The surface that this minibinder covers, on a DUF302 domain-containing protein from Candidatus Marinimicrobia, is formed by two helices and a short loop. One helix presents aromatic rings among polar and acidic side chains, and the other mixes methionines with lysines and glutamine. Nothing here is measured: the structures are predicted, and each effect comes from comparing one modelled interface with another.

Target sequence: MRFNRFVILFLSVITLNNGKLLAQNDEFLGQVIASLKSHNFAILQAGILTTGITSTEAEVLVSIQTQPPRQMRIFATQSNMIYDIYQDFTFLVNEKKVNAIIVYPSHVSKDPSFIKKISMMSRQKKIPVIAMEDSWVNSDAMLVYTQSPEPTLHVNEKVRALMKYPINDDKMFKVITE

Starting binder: MARYTREERRRNTLAALEDAIELLEDGYDMEGFGLDRMVAQVGDDDEEVQALFARYQEALRRARERRRAAA

Modelled complex:
């Protein structure tokens, strides 16, 4: 715990010294989860689609569950290939019964075919998909969190309305509805 | 890679096949989603999975016919 906190703090300081505040992916995930908790108190369990994960990243994913404003159970998968999509998605939805799917940034999450397939399954299952990269803004993901040029939450209004997802004012992200 | 138990793979495969049939009937393209691999990982001796897989293959054939007829 203490070792990871020192590493995270050091990286955050370095990022600040380069002129723009950019959170590292693990800190950014915490901000995304806090934002989700502020919009919809019914999301008690989230699934995270990840790729190959280091022990440090696993520790961050464990710690994120207890970060403010309240607890949320987190279940992660580690799929490196697009054809694992159904196994990972159905496991999170069917076995772990998550209320939302978060797509953690990786080389796979930038693939247009992966983006399309996850977006399709989100609409069919009526499970909100939350992305953390600019490349998802054009997708059918319900929410896309971005950090540049400023912390922004992009809302796909058509998908949001379909899923009846409430959106409240957000203290960390500027909300843009499209 | 044994990230799922055999029973988890079985249940996931059944659910994925049902979802895929619905998507195909709604006009979505299901090529490249890896369903054949999911079924293979369960094994060919599971009668329920094999029966649902056959239904998926029929739905896929019908979807291809609809796309061809619409072109």
């Amino acid at each position: 715990m203490r070792f990871n906190r020192f590493v995270i703090l050091f990286l955050s300081v370095i990022t600040l010294n380069n002129g723009k505040l950019l959170a590292q992916n693990d800190e950014f995930l915490g901000q995304v989860i806090a934002s989700l908790k502020s919009h919809n108190f019914a999301i008690l369990q989230a699934g995270i689609l990840t790729t190959g994960i280091t022990s440090t990243e696993a520790e961050v994913l464990v710690s994120i569950q207890t970060q403010p404003p309240r607890q949320m159970r987190i279940f992660a998968t580690q799929s490196n290939m697009i054809y694992d999509i159904y196994q990972d998605f159905t496991f999170l939805v069917n076995e772990k019964k998550v209320n939302a799917i978060i797509v953690y940034p990786s080389h796979v999450s930038k693939d247009p075919s992966f983006i399309k397939k996850i977006s399709m399954m989100s609409r069919q299952k009526k499970i909100p998909v939350i992305a953390m990269e600019d490349s998802w803004v054009n997708s059918d993901a319900m929410l896309v969190y971005t950090q540049s040029p400023e912390p922004t939450l992009h809302v796909n209004e058509k998908v949001r309305a379909l899923m009846k997802y409430p959106i409240n004012d957000d203290k960390m992200f500027k909300v843009i509805t499209e | 890679m044994a990230r799922y138990t055999r029973e988890e793979r079985r249940r996931n495969t059944l659910a994925a096949l049902e979802d895929a049939i619905e998507l195909l009937e709604d006009g979505y393209d299901m090529e490249g989603f890896g369903l054949d691999r999911m079924v293979a990982q369960v094994g060919d001796d599971d009668e329920e999975v094999q029966a649902l897989f056959a239904r998926y293959q029929e739905a896929l054939r019908r979807a291809r016919e609809r796309r061809r007829a619409a072109a």

The binder has 71 residues, so any higher residue number below belongs to the target. Its first helix lies along target Y86, T90 and F91 and reaches Q124 and K125. The following loop meets K117 and M120, and its second helix rests against Y83, Y86 and Q87. Each step makes substitutions in the parent sequence, the best design so far, and is compared with it.

The first step combines R11M and F33W. Binder R11 forms a salt bridge with target E95, while F33, in the loop, packs against Y86, K117 and M120. The pair is computed to be unfavorable, and the variant has no reliable placement on the target. Methionine gives up the charge pairing and tryptophan may crowd the phenylalanine site, so either could be responsible.

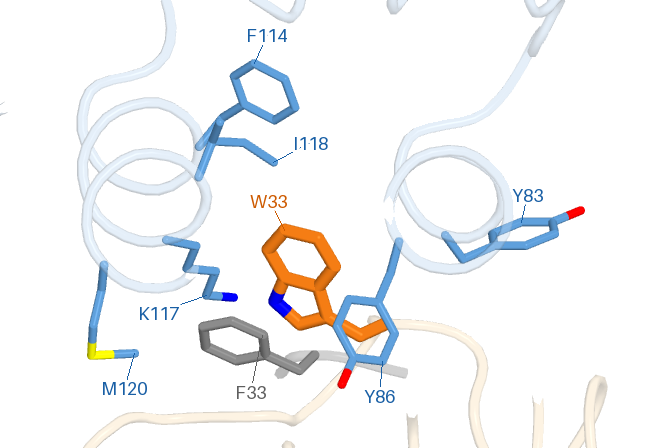
F33W is shown among target Y83, Y86, F114, K117, I118 and M120, with the old side chain gray, the new one orange and the target's residues blue. Each close-up shows one of several predicted models, with close polar atoms joined by dashes; the text counts only contacts that most of the models share.

Next come L35V, in the second helix where leucine leans on target Y86, and R62E, at a third-helix position with no lasting target contact. Together they are computed to be strongly favorable and enter the parent sequence. V35 still packs on Y86, and E62 stays off the interface. A shorter side chain might let the helix settle more comfortably, but the contacts do not explain the gain or say which substitution supplies it.

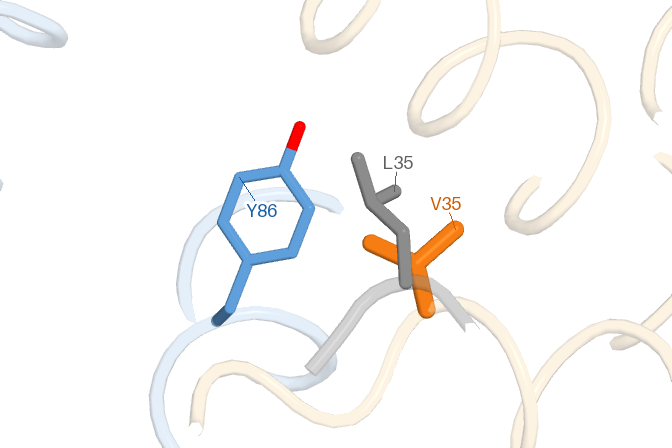
L35V is shown beside target Y86.

E8R and R37K follow. First-helix E8 lies against target F91 and close to the like-charged E95, and second-helix R37 rests on Y83. This step is computed to be strongly unfavorable, leaving the binding mode uncertain. Reversing the charge near E95 looks helpful on paper, but it also puts another positive charge beside binder R11. Lysine, meanwhile, lacks the flat guanidinium group with which arginine can lie against a ring.

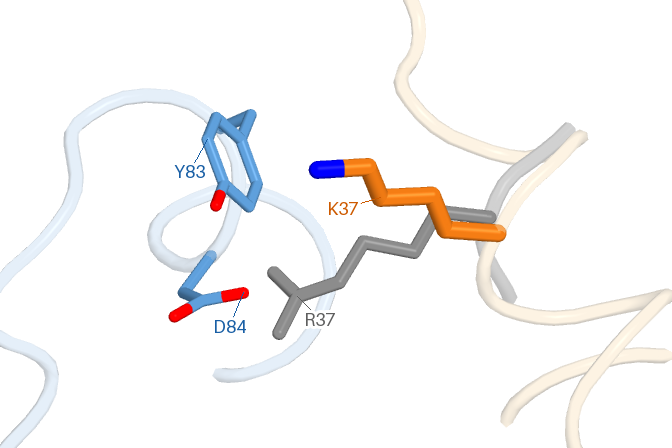
R37K, laid onto the parent's pose, is shown with target Y83 and D84.

A16I and E22S both alter the first helix. A16 packs against target Y86 and T90 and hydrogen-bonds to Y86 through its backbone, while E22 hydrogen-bonds to Q124. The outcome is computed to be unfavorable. I16 touches Y86, Q87 and T90 but loses the backbone bond, and S22 only grazes Q124. Binder L23 gains contact with M120 and R37 a hydrogen bond to Y83, yet A15 leaves N94, and D19 loses its backbone bond to Q124 and its packing on K125. The bulkier residue may be nudging the helix out of place.

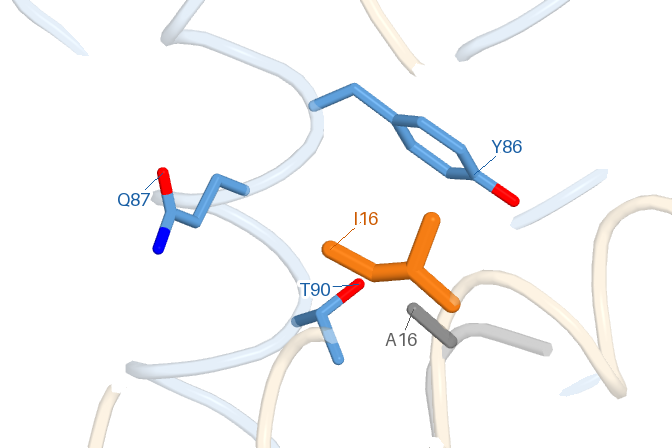
A16I is shown against target Y86, Q87 and T90.

Another step pairs A16V, at that same alanine, with N12K. Binder N12 packs on target T90 and F91 and hydrogen-bonds to the backbone of Q87 and F91. The combination is computed to be strongly unfavorable, and no trustworthy complex emerges. Both new side chains probably ask for extra room where the two helices run close together.

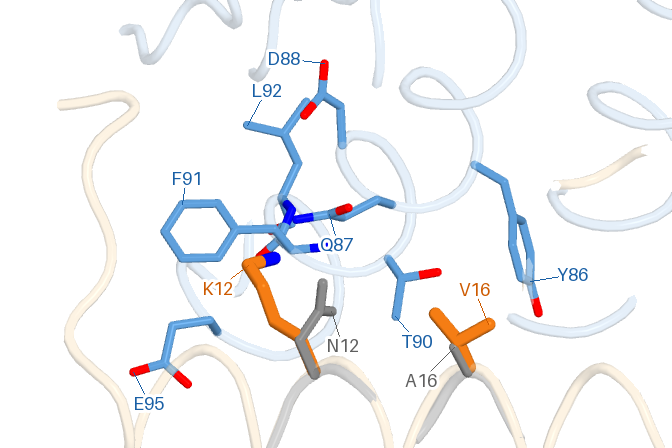
N12K and A16V, laid onto the parent's pose, are shown with target Y86, Q87, D88, T90, F91, L92 and E95.

D19T changes a first-helix aspartate that forms a salt bridge with target K125 and a backbone hydrogen bond to Q124, and R37I changes the arginine on Y83. Computed to be strongly unfavorable, the variant has no well-defined position on the target. Threonine cannot form the salt bridge, and isoleucine may be too short to cover the tyrosine.

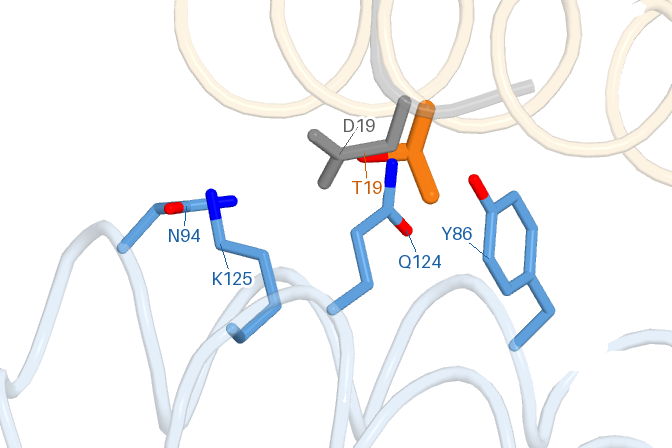
D19T, laid onto the parent's pose, is shown near target Y86, N94, Q124 and K125.

N12G and F33L act on the asparagine against target T90 and F91 and on the phenylalanine, which now touches Y86, K117 and M121. They are computed to be unfavorable. G12 makes no persistent contact, and L33 keeps Y86 and K117 but misses M121. Both sites appear underfilled, and glycine may also loosen the helix.

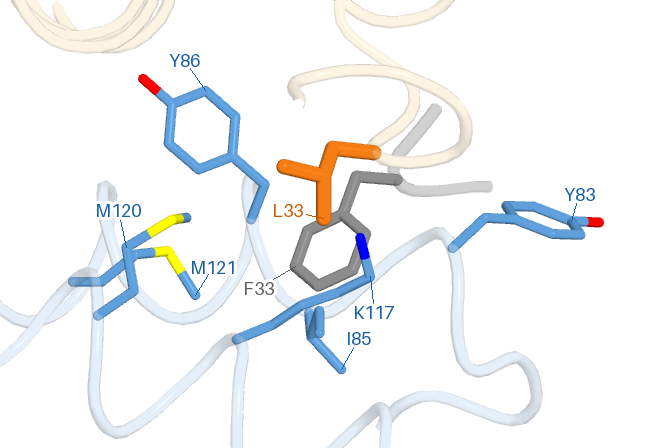
F33L is shown among target Y83, I85, Y86, K117, M120 and M121.

With A16S and D19E, the alanine facing target Y86 and T90 gains a hydroxyl, and the acid paired with K125 grows by one carbon. The effect is computed to be strongly unfavorable, with no dependable docking. Since the negative charge is retained, this suggests that reach matters at 19, that position 16 tolerates little addition, or both.

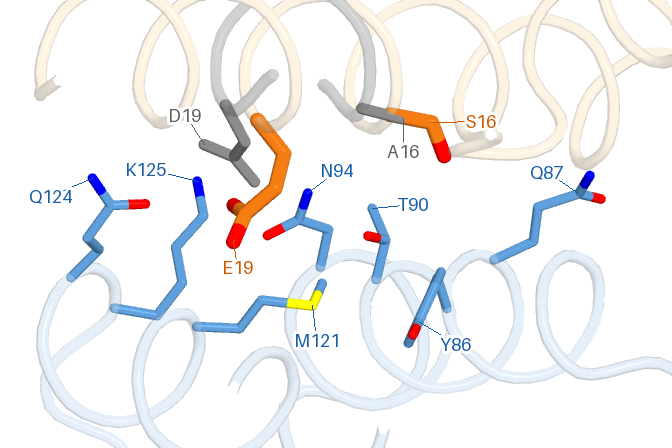
D19E and A16S are shown with target Y86, Q87, T90, N94, M121, Q124 and K125.

N12Y puts a ring in place of the asparagine that bonds to the target backbone, while D19N turns the partner of K125 into an amide. This pair is computed to be strongly unfavorable, and the predicted arrangement is unreliable. N19 keeps the shape of aspartate without its charge, but a poor fit of tyrosine at 12 could equally explain the result.

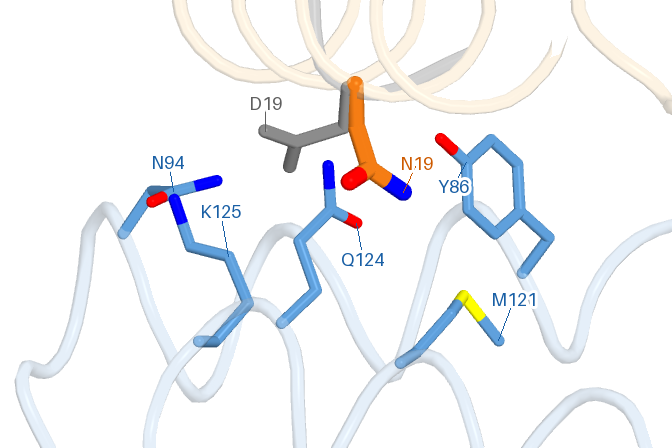
D19N, laid onto the parent's pose, is shown near target Y86, N94, M121, Q124 and K125.

R11H and F33I return to the salt bridge with target E95 and the ring against Y86, K117 and M121. The step is computed to be strongly unfavorable and yields no convincing complex. Histidine is shorter than arginine and mostly neutral, and branched isoleucine probably cannot reproduce the flat face of phenylalanine.

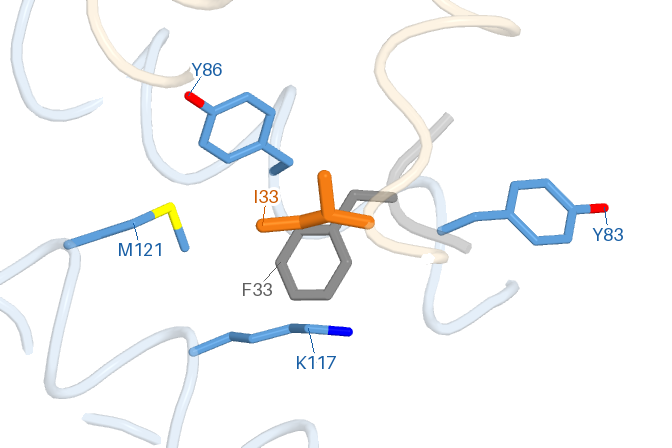
F33I is shown with target Y83, Y86, K117 and M121.

A16N, at the alanine on target Y86 and T90, comes with G34M, at a loop glycine that just brushes Y83. The result is computed to be strongly unfavorable, and the binder's placement becomes doubtful. Asparagine may crowd position 16, and the loop may need a backbone shape that glycine adopts most easily.

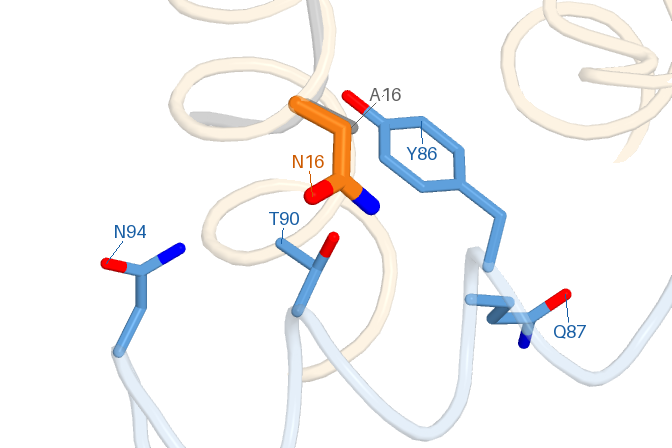
A16N, laid onto the parent's pose, is shown with target Y86, Q87, T90 and N94.

E18R and E31K each replace an acid with a base. First-helix E18 has no regular target contact, and loop residue E31 hydrogen-bonds through its backbone to target K117. The two are computed to be favorable and join the parent sequence. R18 remains clear of the target, and K31 only skims K117, so direct contacts do not account for the improvement. A shift in the binder's overall charge or internal interactions is one possibility.

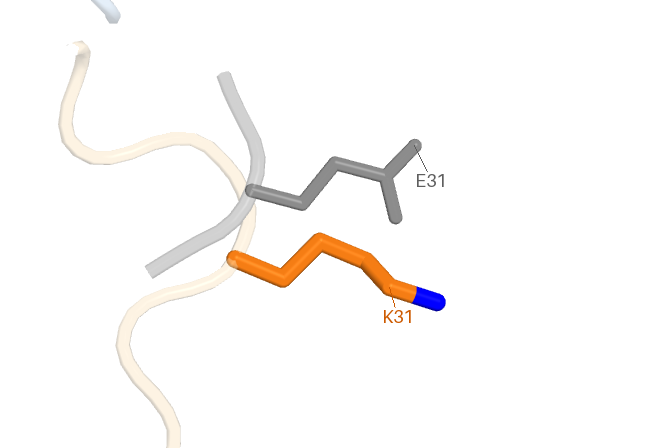
E31K is shown with no target residue close enough to be drawn.

R11Q and D19H address the salt bridges to target E95 and K125, and in this parent D19 also hydrogen-bonds to N94. The combination is computed to be strongly unfavorable, with no credible binding mode. Losing both charge pairs probably leaves the first helix poorly anchored.

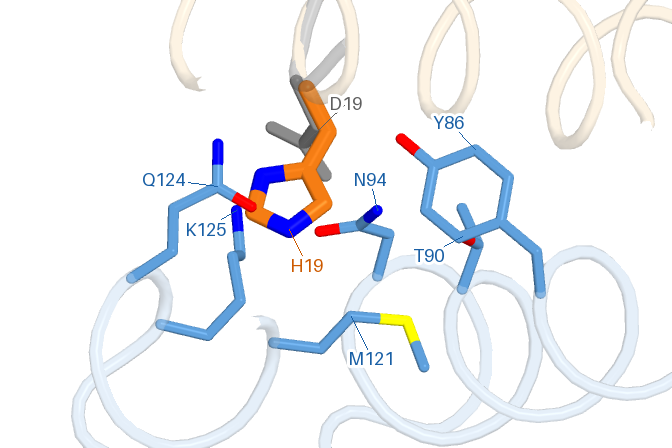
D19H, laid onto the parent's pose, is shown near target Y86, T90, N94, M121, Q124 and K125.

In the next step, A15S changes a first-helix alanine that touches target N94, and R37W changes the arginine on Y83. These are computed to be strongly unfavorable, and the modelled docking cannot be trusted. Serine supports a helix less well than alanine, while tryptophan trades a flexible positive group for a rigid ring near the acidic target D84. Either may contribute.

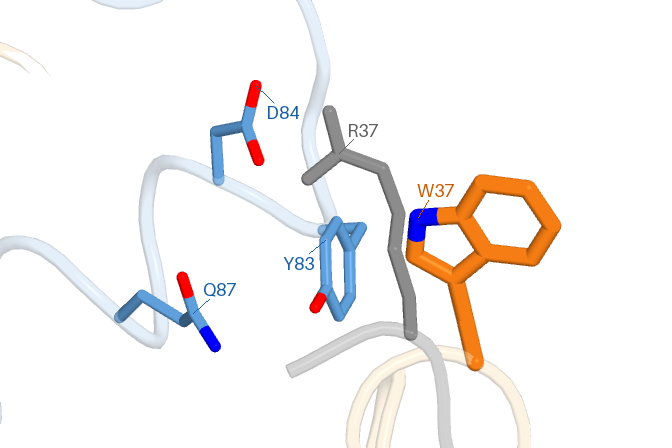
R37W is shown beside target Y83, D84 and Q87.

D19Y, at the aspartate linking target N94, Q124 and K125, is combined with F33L, at the ring now contacting Y86, K117, M120 and M121. The variant is computed to be strongly unfavorable and finds no clear placement. Leucine at 33 kept a defined complex earlier, which points tentatively to the large, uncharged tyrosine, although the parent and the accompanying substitution differ.

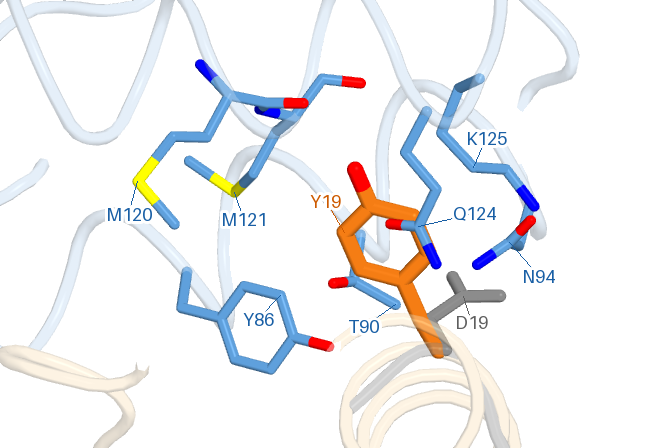
D19Y, laid onto the parent's pose, is shown with target Y86, T90, N94, M120, M121, Q124 and K125.

R3K and N12D both affect hydrogen bonds to the target backbone, made by R3 near the binder's N-terminus to Q78 and by N12 to Q87 and F91. Their joint effect is computed to be strongly unfavorable, leaving the complex ill-defined. Aspartate matches asparagine in size but cannot donate a side-chain hydrogen bond, and it may be repelled by target E95.

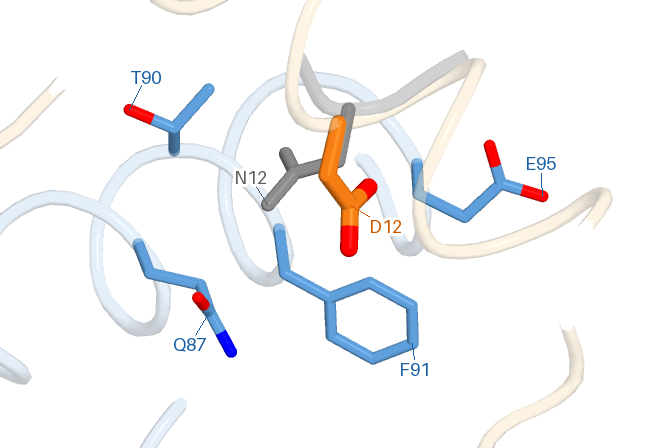
N12D, laid onto the parent's pose, is shown with target Q87, T90, F91 and E95.

D19N appears again, at the partner of target K125, this time with L23R, where a first-helix leucine packs on Q124. This step is computed to be strongly unfavorable, without a reliable structure for the complex. Removing an acid and adding a base plausibly works against a patch that already carries positive charge.

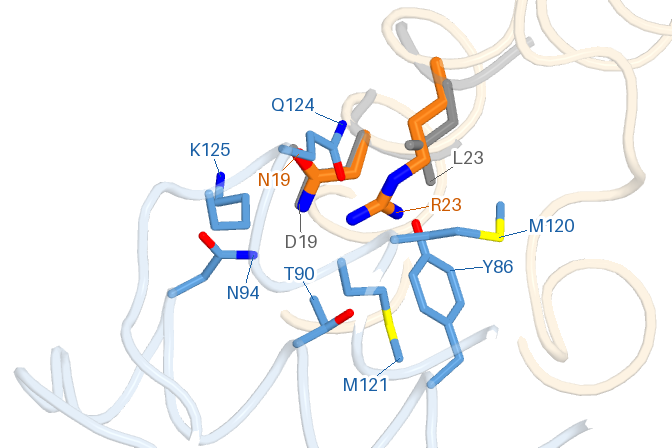
D19N and L23R, laid onto the parent's pose, are shown with target Y86, T90, N94, M120, M121, Q124 and K125.

A15V and L23M change the alanine against target N94 and the leucine against Q124. The pair is computed to be favorable and is carried forward. V15 now reaches T90 as well as N94, and M23 spans Y86 and Q124. Binder N12 exchanges its bonds to the target backbone for one to N94, Q41 gains a hydrogen bond to Q87, and A16 loses contact with T90. Fuller nonpolar packing is a likely reason, though neither substitution is tested alone.

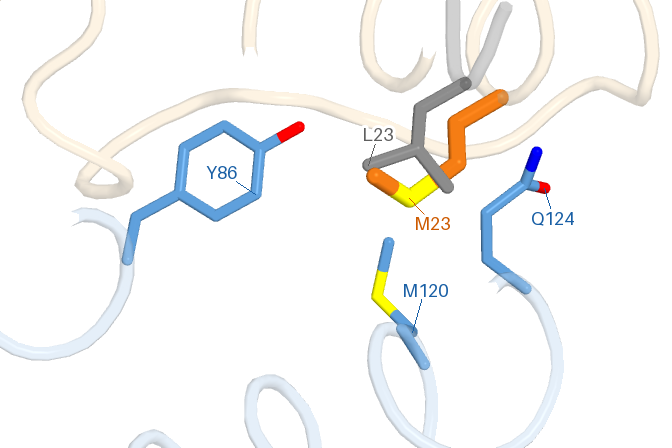
L23M is shown with target Y86, M120 and Q124.

This variant is the best overall, carrying A15V, E18R, L23M, E31K, L35V and R62E. It is computed to be strongly favorable relative to the start, and its interface is predicted with confidence.

Final binder: MARYTREERRRNTLVALRDAIEMLEDGYDMKGFGVDRMVAQVGDDDEEVQALFARYQEALREARERRRAAA

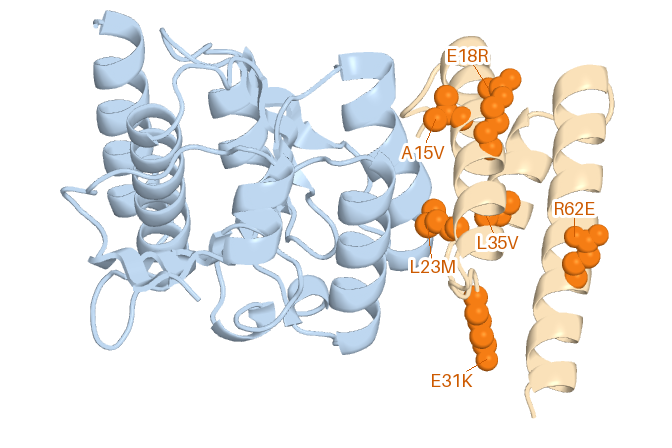
The whole final complex is shown with the target pale blue, the binder pale orange and the side chains that differ from the start as orange spheres.

Because substitutions always come in pairs, the preference at any one position is an inference. The predictions favor surrounding target Y86 with nonpolar side chains: a small alanine at binder position 16, phenylalanine at 33 reaching toward K117, M120 and M121, and M23, M30, V35 and M38 around them. Along target T90, F91 and N94, they favor a compact hydrogen-bonding asparagine at 12 and valine at 15, with Y4 also covering F91. Around this core, they favor arginine at 11 for E95, aspartate at 19 for K125, and arginine at 37, which lies on Y83 and pairs with D84 in the final model.

The predictions argue against enlarging position 16, removing either salt bridge of the first helix, or replacing N12, F33 or R37. Even seemingly conservative exchanges at these sites occur only in unfavorable variants. The predicted gains come from keeping those residues while adjusting the neighboring nonpolar packing and the charges outside the main contact area.